# Reading an antibody interface on a bacterial nucleotidyl transferase domain

An arginine on one of the target's helices does double duty, pairing with an aspartate of the starting antibody while lying against one of its phenylalanines. The target is a bacterial polymerase nucleotidyl transferase domain-containing protein, and the binder is an antibody Fv. Every structure and binding effect here is computed, not measured.

Target sequence: MGIDEKLREEIIQRVTSVSRPDRIILFGSAATGGMTRDSDIDLLIIKTKLANPREERRQIRESLRSLGYPFDILLMTMEHFEESKNVIGGIAYPASKYGRVIYEAA

Starting design: VH: QVQLVQSGAEVKKPGASVKVSCKASGYTFTDYFIHWVRQAPGQGLEWMGRILFLGGNTKYAPRLQDRVTMTRDTSTSTVYMELSSLRSEDTAVYYCARSKFGLSDTDFVWGQGTTVTVSS VL: DVVMTQSPLSLPVTLGQPASISCKSSQSLLFGNNYNLLNWFQQRPGQSPRRLIYKGSNRASGVPDRFSGSGSGTDFTLKISRVEAEDVGVYYCMQNVGALSTFGQGTRLEIK

A model of the two together, with the target as the first chain:
Amino acid sequence: MGIDEKLREEIIQRVTSVSRPDRIILFGSAATGGMTRDSDIDLLIIKTKLANPREERRQIRESLRSLGYPFDILLMTMEHFEESKNVIGGIAYPASKYGRVIYEAA
Amino acid sequence: QVQLVQSGAEVKKPGASVKVSCKASGYTFTDYFIHWVRQAPGQGLEWMGRILFLGGNTKYAPRLQDRVTMTRDTSTSTVYMELSSLRSEDTAVYYCARSKFGLSDTDFVWGQGTTVTVSS
Amino acid sequence: DVVMTQSPLSLPVTLGQPASISCKSSQSLLFGNNYNLLNWFQQRPGQSPRRLIYKGSNRASGVPDRFSGSGSGTDFTLKISRVEAEDVGVYYCMQNVGALSTFGQGTRLEIK
Repeated sequence: MGIDEKLREEIIQRVTSVSRPDRIILFGSAATGGMTRDSDIDLLIIKTKLANPREERRQIRESLRSLGYPFDILLMTMEHFEESKNVIGGIAYPASKYGRVIYEAA
Repeated sequence: QVQLVQSGAEVKKPGASVKVSCKASGYTFTDYFIHWVRQAPGQGLEWMGRILFLGGNTKYAPRLQDRVTMTRDTSTSTVYMELSSLRSEDTAVYYCARSKFGLSDTDFVWGQGTTVTVSS
Repeated sequence: DVVMTQSPLSLPVTLGQPASISCKSSQSLLFGNNYNLLNWFQQRPGQSPRRLIYKGSNRASGVPDRFSGSGSGTDFTLKISRVEAEDVGVYYCMQNVGALSTFGQGTRLEIK
């Protein structure tokens, strides 16, 4: 069992409140159904443009802090994601192949 | 009951800046937005922007983003809104308001308002 | 920018009768499949606003049950089942679905 619908929607609302992602991908055990209370929730945040990824990751992490789960936040550009999503061993590969897209900008 | 207490009325000349404070009584507000909303005489409410108290993330209305700055002091539970290059059309009552961050929204608490008059 | 349009802008009502206020948005306010991110506020003469309705249809704490919100997506309605003298004031809808919030123009409710 992955994350429930209410938690998923809460994650999306919080992330989109402090950032403007083009796509959010849930991956790891939260996407595949092996999740416990101690499991990390792995998020890949994809944007067209990243001016200050370290600060943006900090703000996303702060926005999620009170949900009671540890979050691992990866940010990348859409260009980088598209270039690397099929490269076995690349940082985008697990999210691309085994992740669930939980948010897509219109 | 939570109250938001704002600083007192201001009279300013065009071209000056004004800084209004909004202090929350009591609690730690880690999961709250503080919004700033203004209302010109006889007019409706205009959203100016908001700051997420924990972390300091800000968003500003596009019409005002070049002139407004919001900051917070976590040690005093106080938020500040500064509006620069004042014009007569900035004459308004300025409200702060607190909302719960996230989808677990419960209330939207308003300050008492601060009158800012911009006149030559 | 999400434009919020209220109608009517002026609403004279006979005491004890129902009132209905419309709010339309230029974009859907539905977040995910479940949350209409729309608020209704009341501002009585000389007072700060207070929230009546959140997420389109949920009454805020302390708000009488004669107030109700309905609608979804782009079309929302605030209803007062029986207007009382204390309901005089201006009513605003506000969206917070995007990065930025916006208010409607306000509807002035008066007892005729």

HC and LC mark the binder's heavy and light chains. Numbering runs sequentially along each chain.

## 1. HC Phe101 to Leu

Introducing HC Phe101 to Leu is predicted to lower binding. The CDR-H3 ring rests against target Arg14, Ser17 and Ser63, bridging two helices, whereas the leucine variant cannot be placed reliably. In this background, the ring's broader surface may matter.

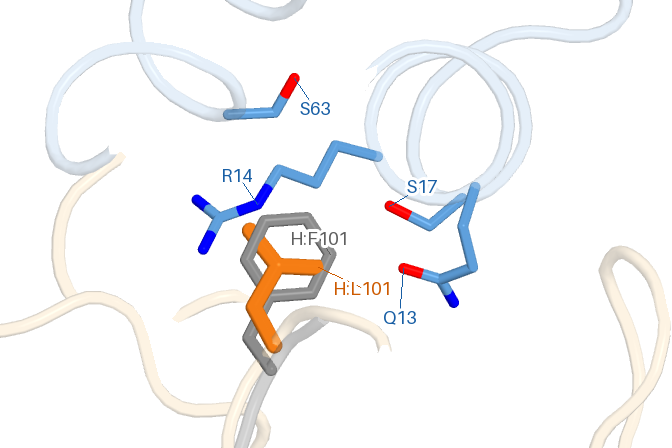
HC Phe101 to Leu, with the old side chain gray, the new one orange, and target Gln13, Arg14, Ser17 and Ser63 blue. Each close-up shows one of several predicted models, with close polar atoms joined by dashes; the text counts only contacts that most of the models share.

## 2. HC Lys59 to Val and HC Gly102 to Tyr

With both mutations in place, the modelled target is engaged worse than by the starting design. HC Lys59 grazes target Ser17, and HC Gly102 skims target Glu10, Gln13 and Arg14. Tyrosine may crowd that helix, but the new geometry is uncertain and either mutation could be responsible.

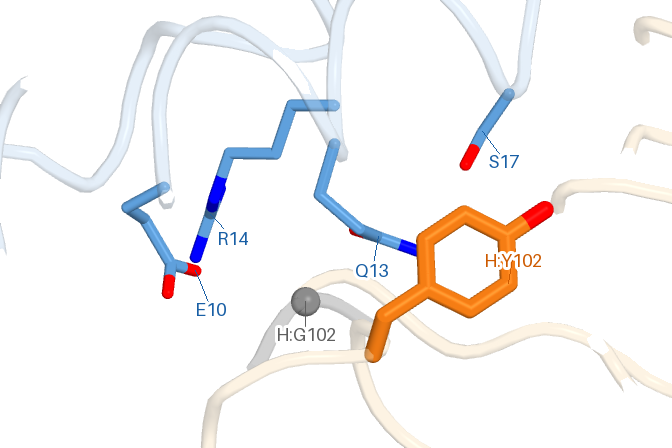
HC Gly102 to Tyr, overlaid on the earlier pose, with target Glu10, Gln13, Arg14 and Ser17.

## 3. HC Leu103 to Val

On this prediction, HC Leu103 to Val would make binding little different. In CDR-H3, valine keeps leucine's packing against target Glu9 and Gln13, while its backbone hydrogen bond moves from target Glu10 to Gln13. HC Ser104 now bonds to target Glu10 and HC Leu52 meets target Ser63, perhaps compensating for the shorter side chain. Leucine stays.

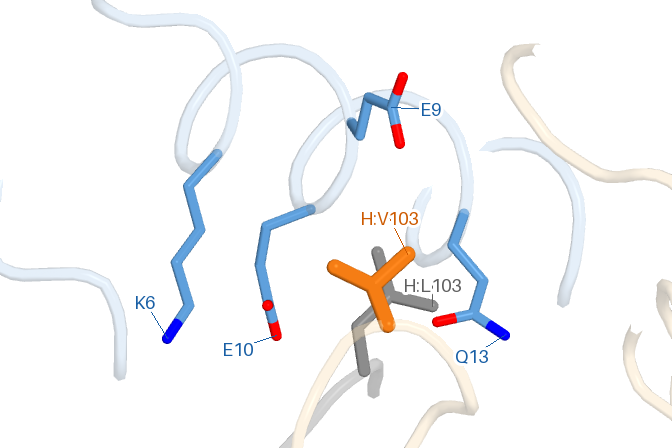
HC Leu103 to Val, with target Lys6, Glu9, Glu10 and Gln13.

## 4. HC Asp31 to Leu and LC Gly32 to Ala

This candidate's computed affinity is lower than that of the starting design. HC Asp31 in CDR-H1 forms a salt bridge with target Arg14 and a hydrogen bond to target Ser66, while LC Gly32 only brushes target Glu9. Leucine's side chain can make neither polar bond, but without a dependable structure or separate tests, the cause stays open.

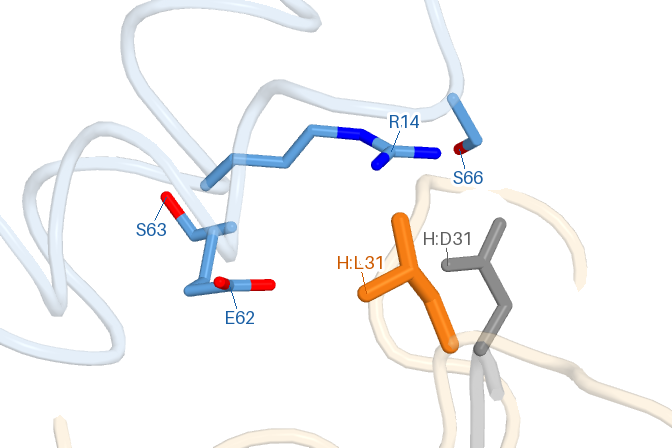
HC Asp31 to Leu, overlaid on the earlier pose, with target Arg14, Glu62, Ser63 and Ser66.

## 5. LC Tyr35 to Lys

Changing LC Tyr35 to Lys decreases predicted affinity. This CDR-L1 tyrosine lies against target Glu9. Lysine offers a complementary charge yet yields no convincing complex, suggesting that the ring's packing is worth more here.

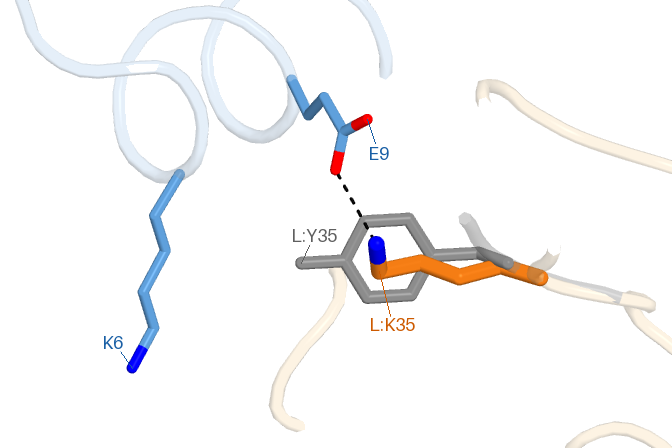
LC Tyr35 to Lys, with target Lys6 and Glu9.

## 6. HC Arg50 to Asn

HC Arg50 to Asn leaves an about equally good binder in the model. The CDR-H2 arginine hydrogen-bonds to the backbone of target Ser17; with asparagine, the antibody docks differently and this position just reaches target Gly89. Similar outcomes can therefore hide different structures. Arginine stays.

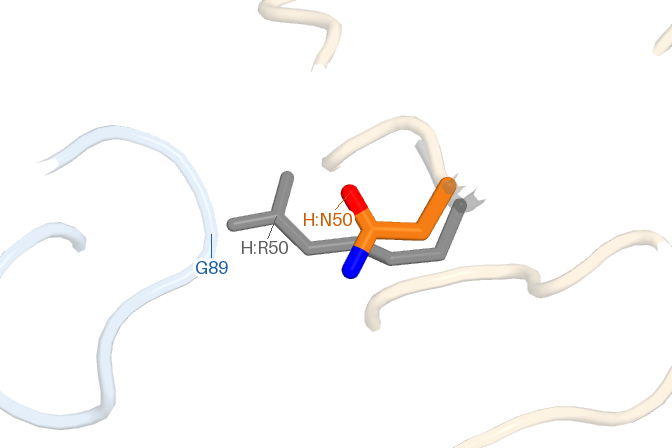
HC Arg50 to Asn near target Gly89, with the old binder overlaid on the new pose.

## 7. HC Phe101 to Thr and LC Phe31 to Leu

Introducing this pair is expected to lower binding. It removes the HC ring beside target Arg14, Ser17 and Ser63 and the CDR-L1 ring covering target Ile12 and Gln13. No clear binding mode emerges, and lost packing at either position could explain it.

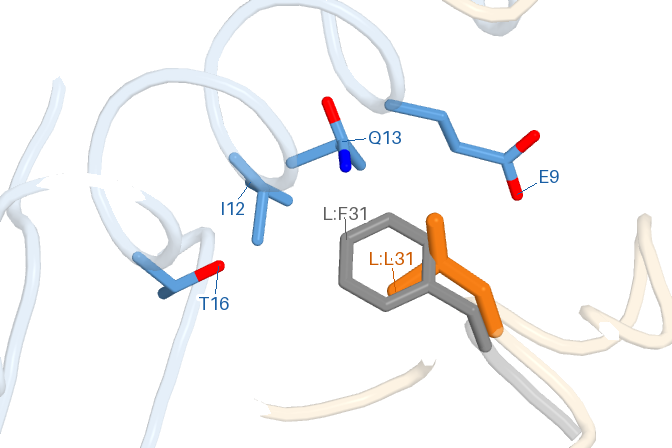
LC Phe31 to Leu, overlaid on the earlier pose, with target Glu9, Ile12, Gln13 and Thr16.

## 8. HC Gly55 to Asn and HC Phe101 to Asp

With these mutations, predicted engagement is worse than for the starting design. HC Gly55 in CDR-H2 bonds through its backbone to target Arg58. The new contacts are unresolved; burying aspartate's charge where the ring sat could be costly, though asparagine's share is unknown.

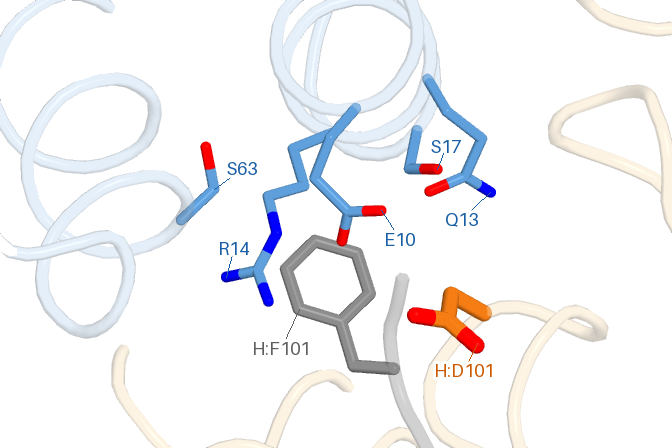
HC Phe101 to Asp, overlaid on the earlier pose, with target Glu10, Gln13, Arg14, Ser17 and Ser63.

## 9. HC Leu54 to Lys

On this prediction, HC Leu54 to Lys would make binding weaker. The CDR-H2 leucine has only a glancing contact with target Glu62, and the variant's placement is uncertain. The contacts do not explain the loss.

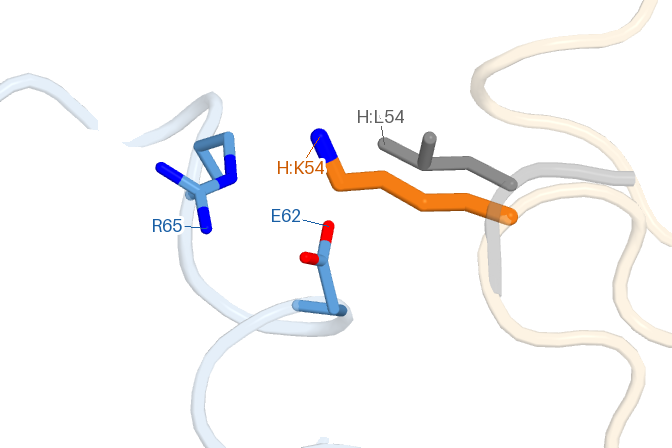
HC Leu54 to Lys, overlaid on the earlier pose, with target Glu62 and Arg65.

## 10. LC Ala99 to Arg

The LC Ala99 to Arg variant's computed affinity is higher than that of the starting design. Alanine in CDR-L3 makes no consistent contact, whereas arginine reaches target Arg20 and lies against it. Both are positive, but arginines can stack their flat ends, so packing may outweigh repulsion. This becomes the best design so far, and LC Arg99 is carried forward.

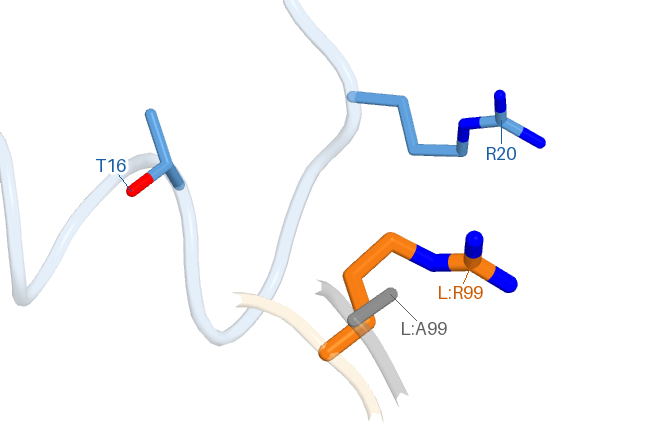
LC Ala99 to Arg, with target Thr16 and Arg20.

## 11. HC Phe101 to Tyr

Changing HC Phe101 to Tyr sharply decreases predicted affinity. It adds only a hydroxyl to the ring beside target Arg14, Ser17 and Ser63, yet no trustworthy complex results. That spot may lack room or a bonding partner for a polar tip.

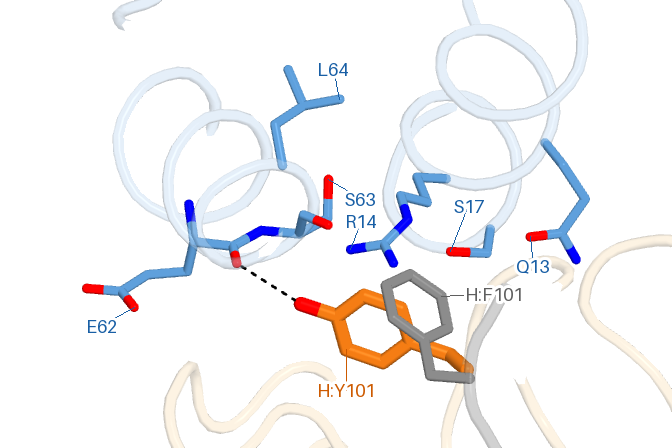
HC Phe101 to Tyr, with target Gln13, Arg14, Ser17, Glu62, Ser63 and Leu64.

## 12. HC Phe101 to Leu

HC Phe101 to Leu, now alongside LC Arg99, leaves a binder predicted to roughly match the best design so far. Leucine keeps contact with target Arg14 and Ser63 but loses Ser17, and the HC Gly102 backbone gains a hydrogen bond to target Gln13. The same mutation hurt in candidate 1, so LC Arg99 may steady the complex enough to tolerate it. Phenylalanine is retained.

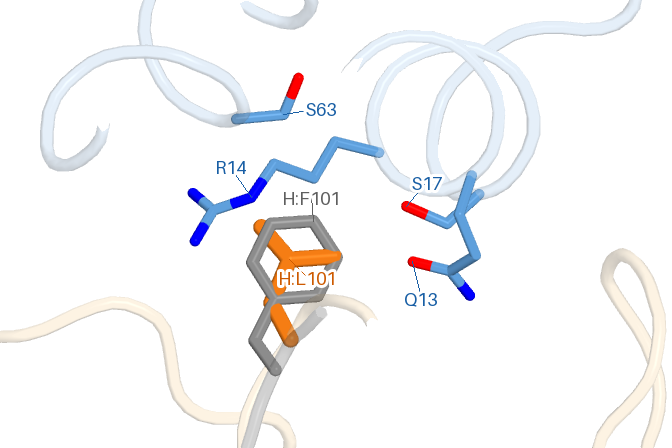
HC Phe101 to Leu, with target Gln13, Arg14, Ser17 and Ser63.

## 13. LC Phe31 to Gln and LC Arg99 to Gln

Introducing both glutamines is predicted to lower binding greatly. In the best design so far, LC Phe31 covers target Glu9, Ile12 and Gln13, and LC Arg99 meets target Arg20. The variant has no settled placement, and this pair alone cannot apportion the loss.

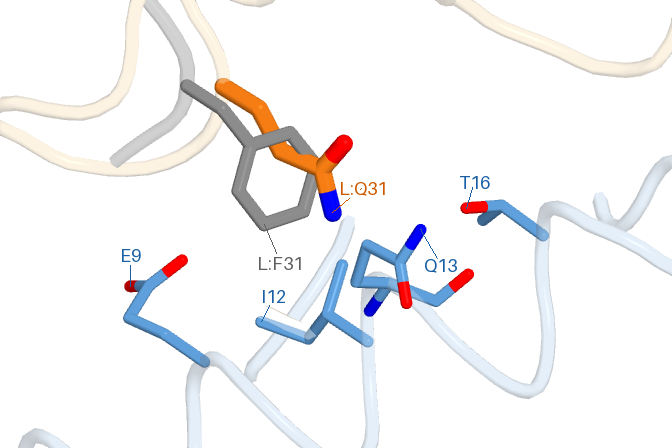
LC Phe31 to Gln, with target Glu9, Ile12, Gln13 and Thr16.

## 14. HC Gly102 to Leu

With HC Gly102 to Leu in place, modelled engagement is far worse than for the best design so far. Glycine lets CDR-H3 pass close to target Glu10, Gln13 and Arg14. Leucine's position is unresolved, but crowding would fit both this result and the tyrosine in candidate 2.

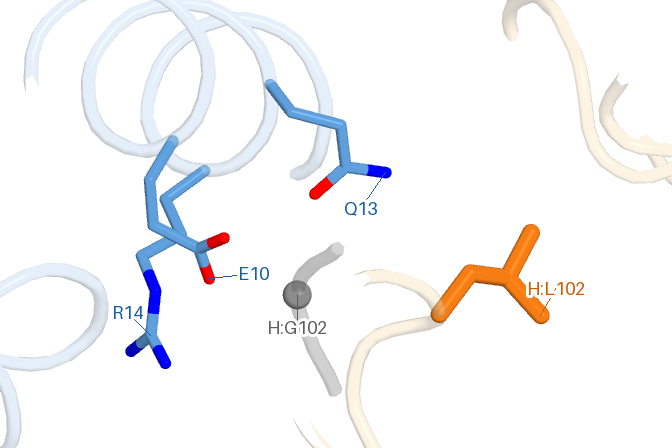
HC Gly102 to Leu, overlaid on the earlier pose, with target Glu10, Gln13 and Arg14.

## 15. LC Phe31 to Gln

On this prediction, LC Phe31 to Gln alone would make binding much weaker. No reliable complex is found, plausibly because a flexible amide cannot replace the ring over target Glu9, Ile12 and Gln13. This mutation suffices for a loss like candidate 13's, even with LC Arg99 present.

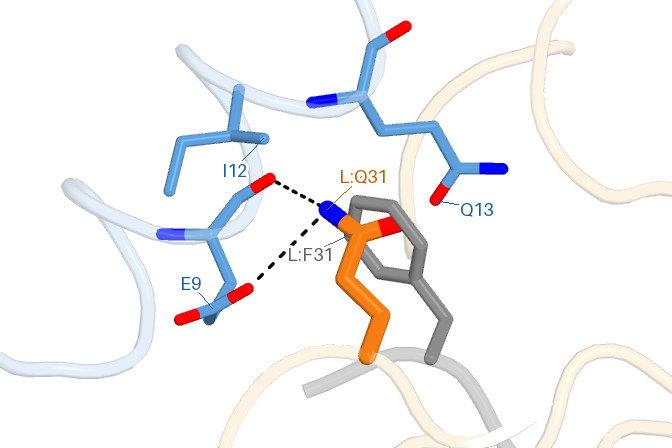
LC Phe31 to Gln, with target Glu9, Ile12 and Gln13.

## 16. HC Leu54 to Lys and LC Phe31 to Arg

This candidate's computed affinity is far lower than that of the best design so far. Positive charges replace HC Leu54, which now rests against target Arg65, and the LC ring over target Ile12. The resulting geometry is unclear. Both positions have suffered from polar replacements separately, so either may contribute.

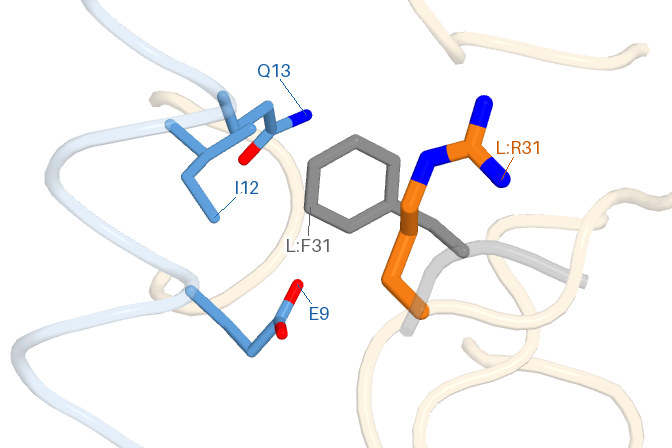
LC Phe31 to Arg, with target Glu9, Ile12 and Gln13.

## 17. HC Gly55 to Ile and HC Phe101 to Leu

Together, these mutations greatly increase predicted affinity. HC Ile55 keeps the backbone hydrogen bond to target Arg58 and adds packing against target Val18, Gln59, Glu62 and Ser63. HC Leu101 meets target Arg14 and Ser63, and HC Gly102 again bonds to target Gln13. Meanwhile, HC Asp31 loses its bonds to target Arg14 and Ser66, and HC Asn57 loses its packing against target Gln59.

Leucine alone was neutral in candidate 12, so the gain probably comes from isoleucine filling space between the helices, though it may depend on the pairing. Both mutations are carried forward.

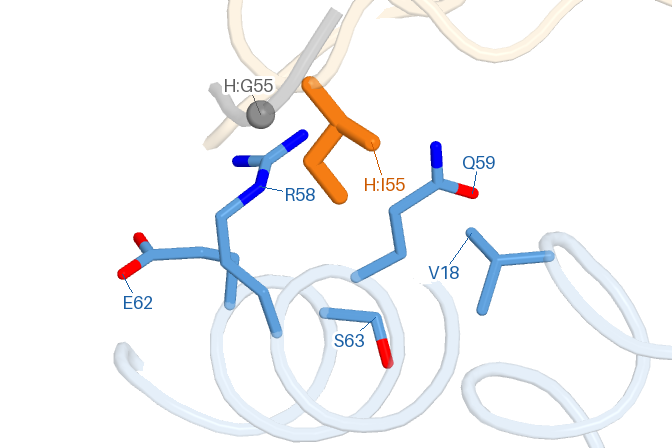
HC Gly55 to Ile, with target Val18, Arg58, Gln59, Glu62 and Ser63.

## 18. LC Asn33 to Lys

LC Asn33 to Lys leaves a binder expected to be about as good as the best design so far. The CDR-L1 asparagine hydrogen-bonds to target Glu5 and, through its backbone, to target Glu9. Lysine merely brushes both, but charge attraction may offset the lost bonds. Asparagine stays.

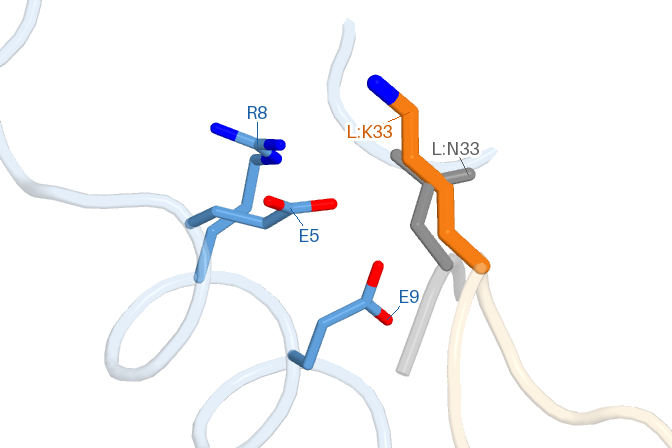
LC Asn33 to Lys, with target Glu5, Arg8 and Glu9.

## What this target wants from a binder

The best design overall is candidate 17, carrying HC Gly55 to Ile, HC Phe101 to Leu and LC Ala99 to Arg. It is predicted to bind far better than the start, with moderate confidence in its interface.

Final design: VH: QVQLVQSGAEVKKPGASVKVSCKASGYTFTDYFIHWVRQAPGQGLEWMGRILFLIGNTKYAPRLQDRVTMTRDTSTSTVYMELSSLRSEDTAVYYCARSKLGLSDTDFVWGQGTTVTVSS VL: DVVMTQSPLSLPVTLGQPASISCKSSQSLLFGNNYNLLNWFQQRPGQSPRRLIYKGSNRASGVPDRFSGSGSGTDFTLKISRVEAEDVGVYYCMQNVGRLSTFGQGTRLEIK

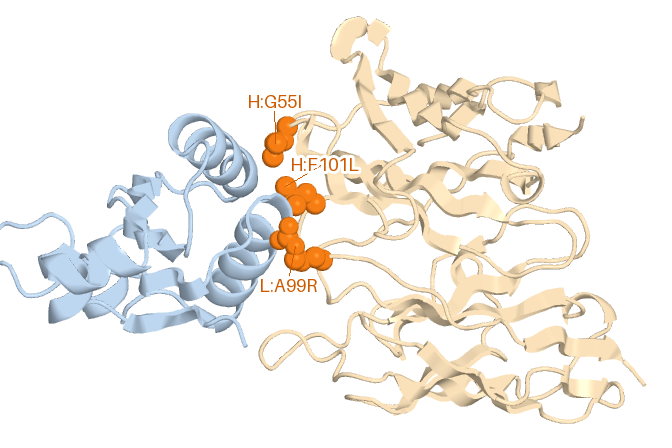
The final complex, with the target pale blue, the binder pale orange, and side chains that differ from the start as orange spheres.

The predictions favor nonpolar packing on these largely polar helices: isoleucine at HC 55 beside target Val18, leucine or phenylalanine at HC 101 against target Arg14 (depending on background), and leucine or valine at HC 103. On the light chain, they favor rings at LC 31 and LC 35, over target Ile12 and Glu9, and arginine at LC 99 beside target Arg20. Hydrogen bonds from HC Arg50, HC Asn57, LC Asn33 and LC Asn34 surround this packing, though HC Arg50 and LC Asn33 appear replaceable.

They disfavor bulk at HC Gly102, polar groups at HC 101 or LC 31, and lysine at HC 54 or LC 35. Charge alone is a poor guide here, since lysines placed near target glutamates bring no predicted gain, while an arginine beside an arginine does.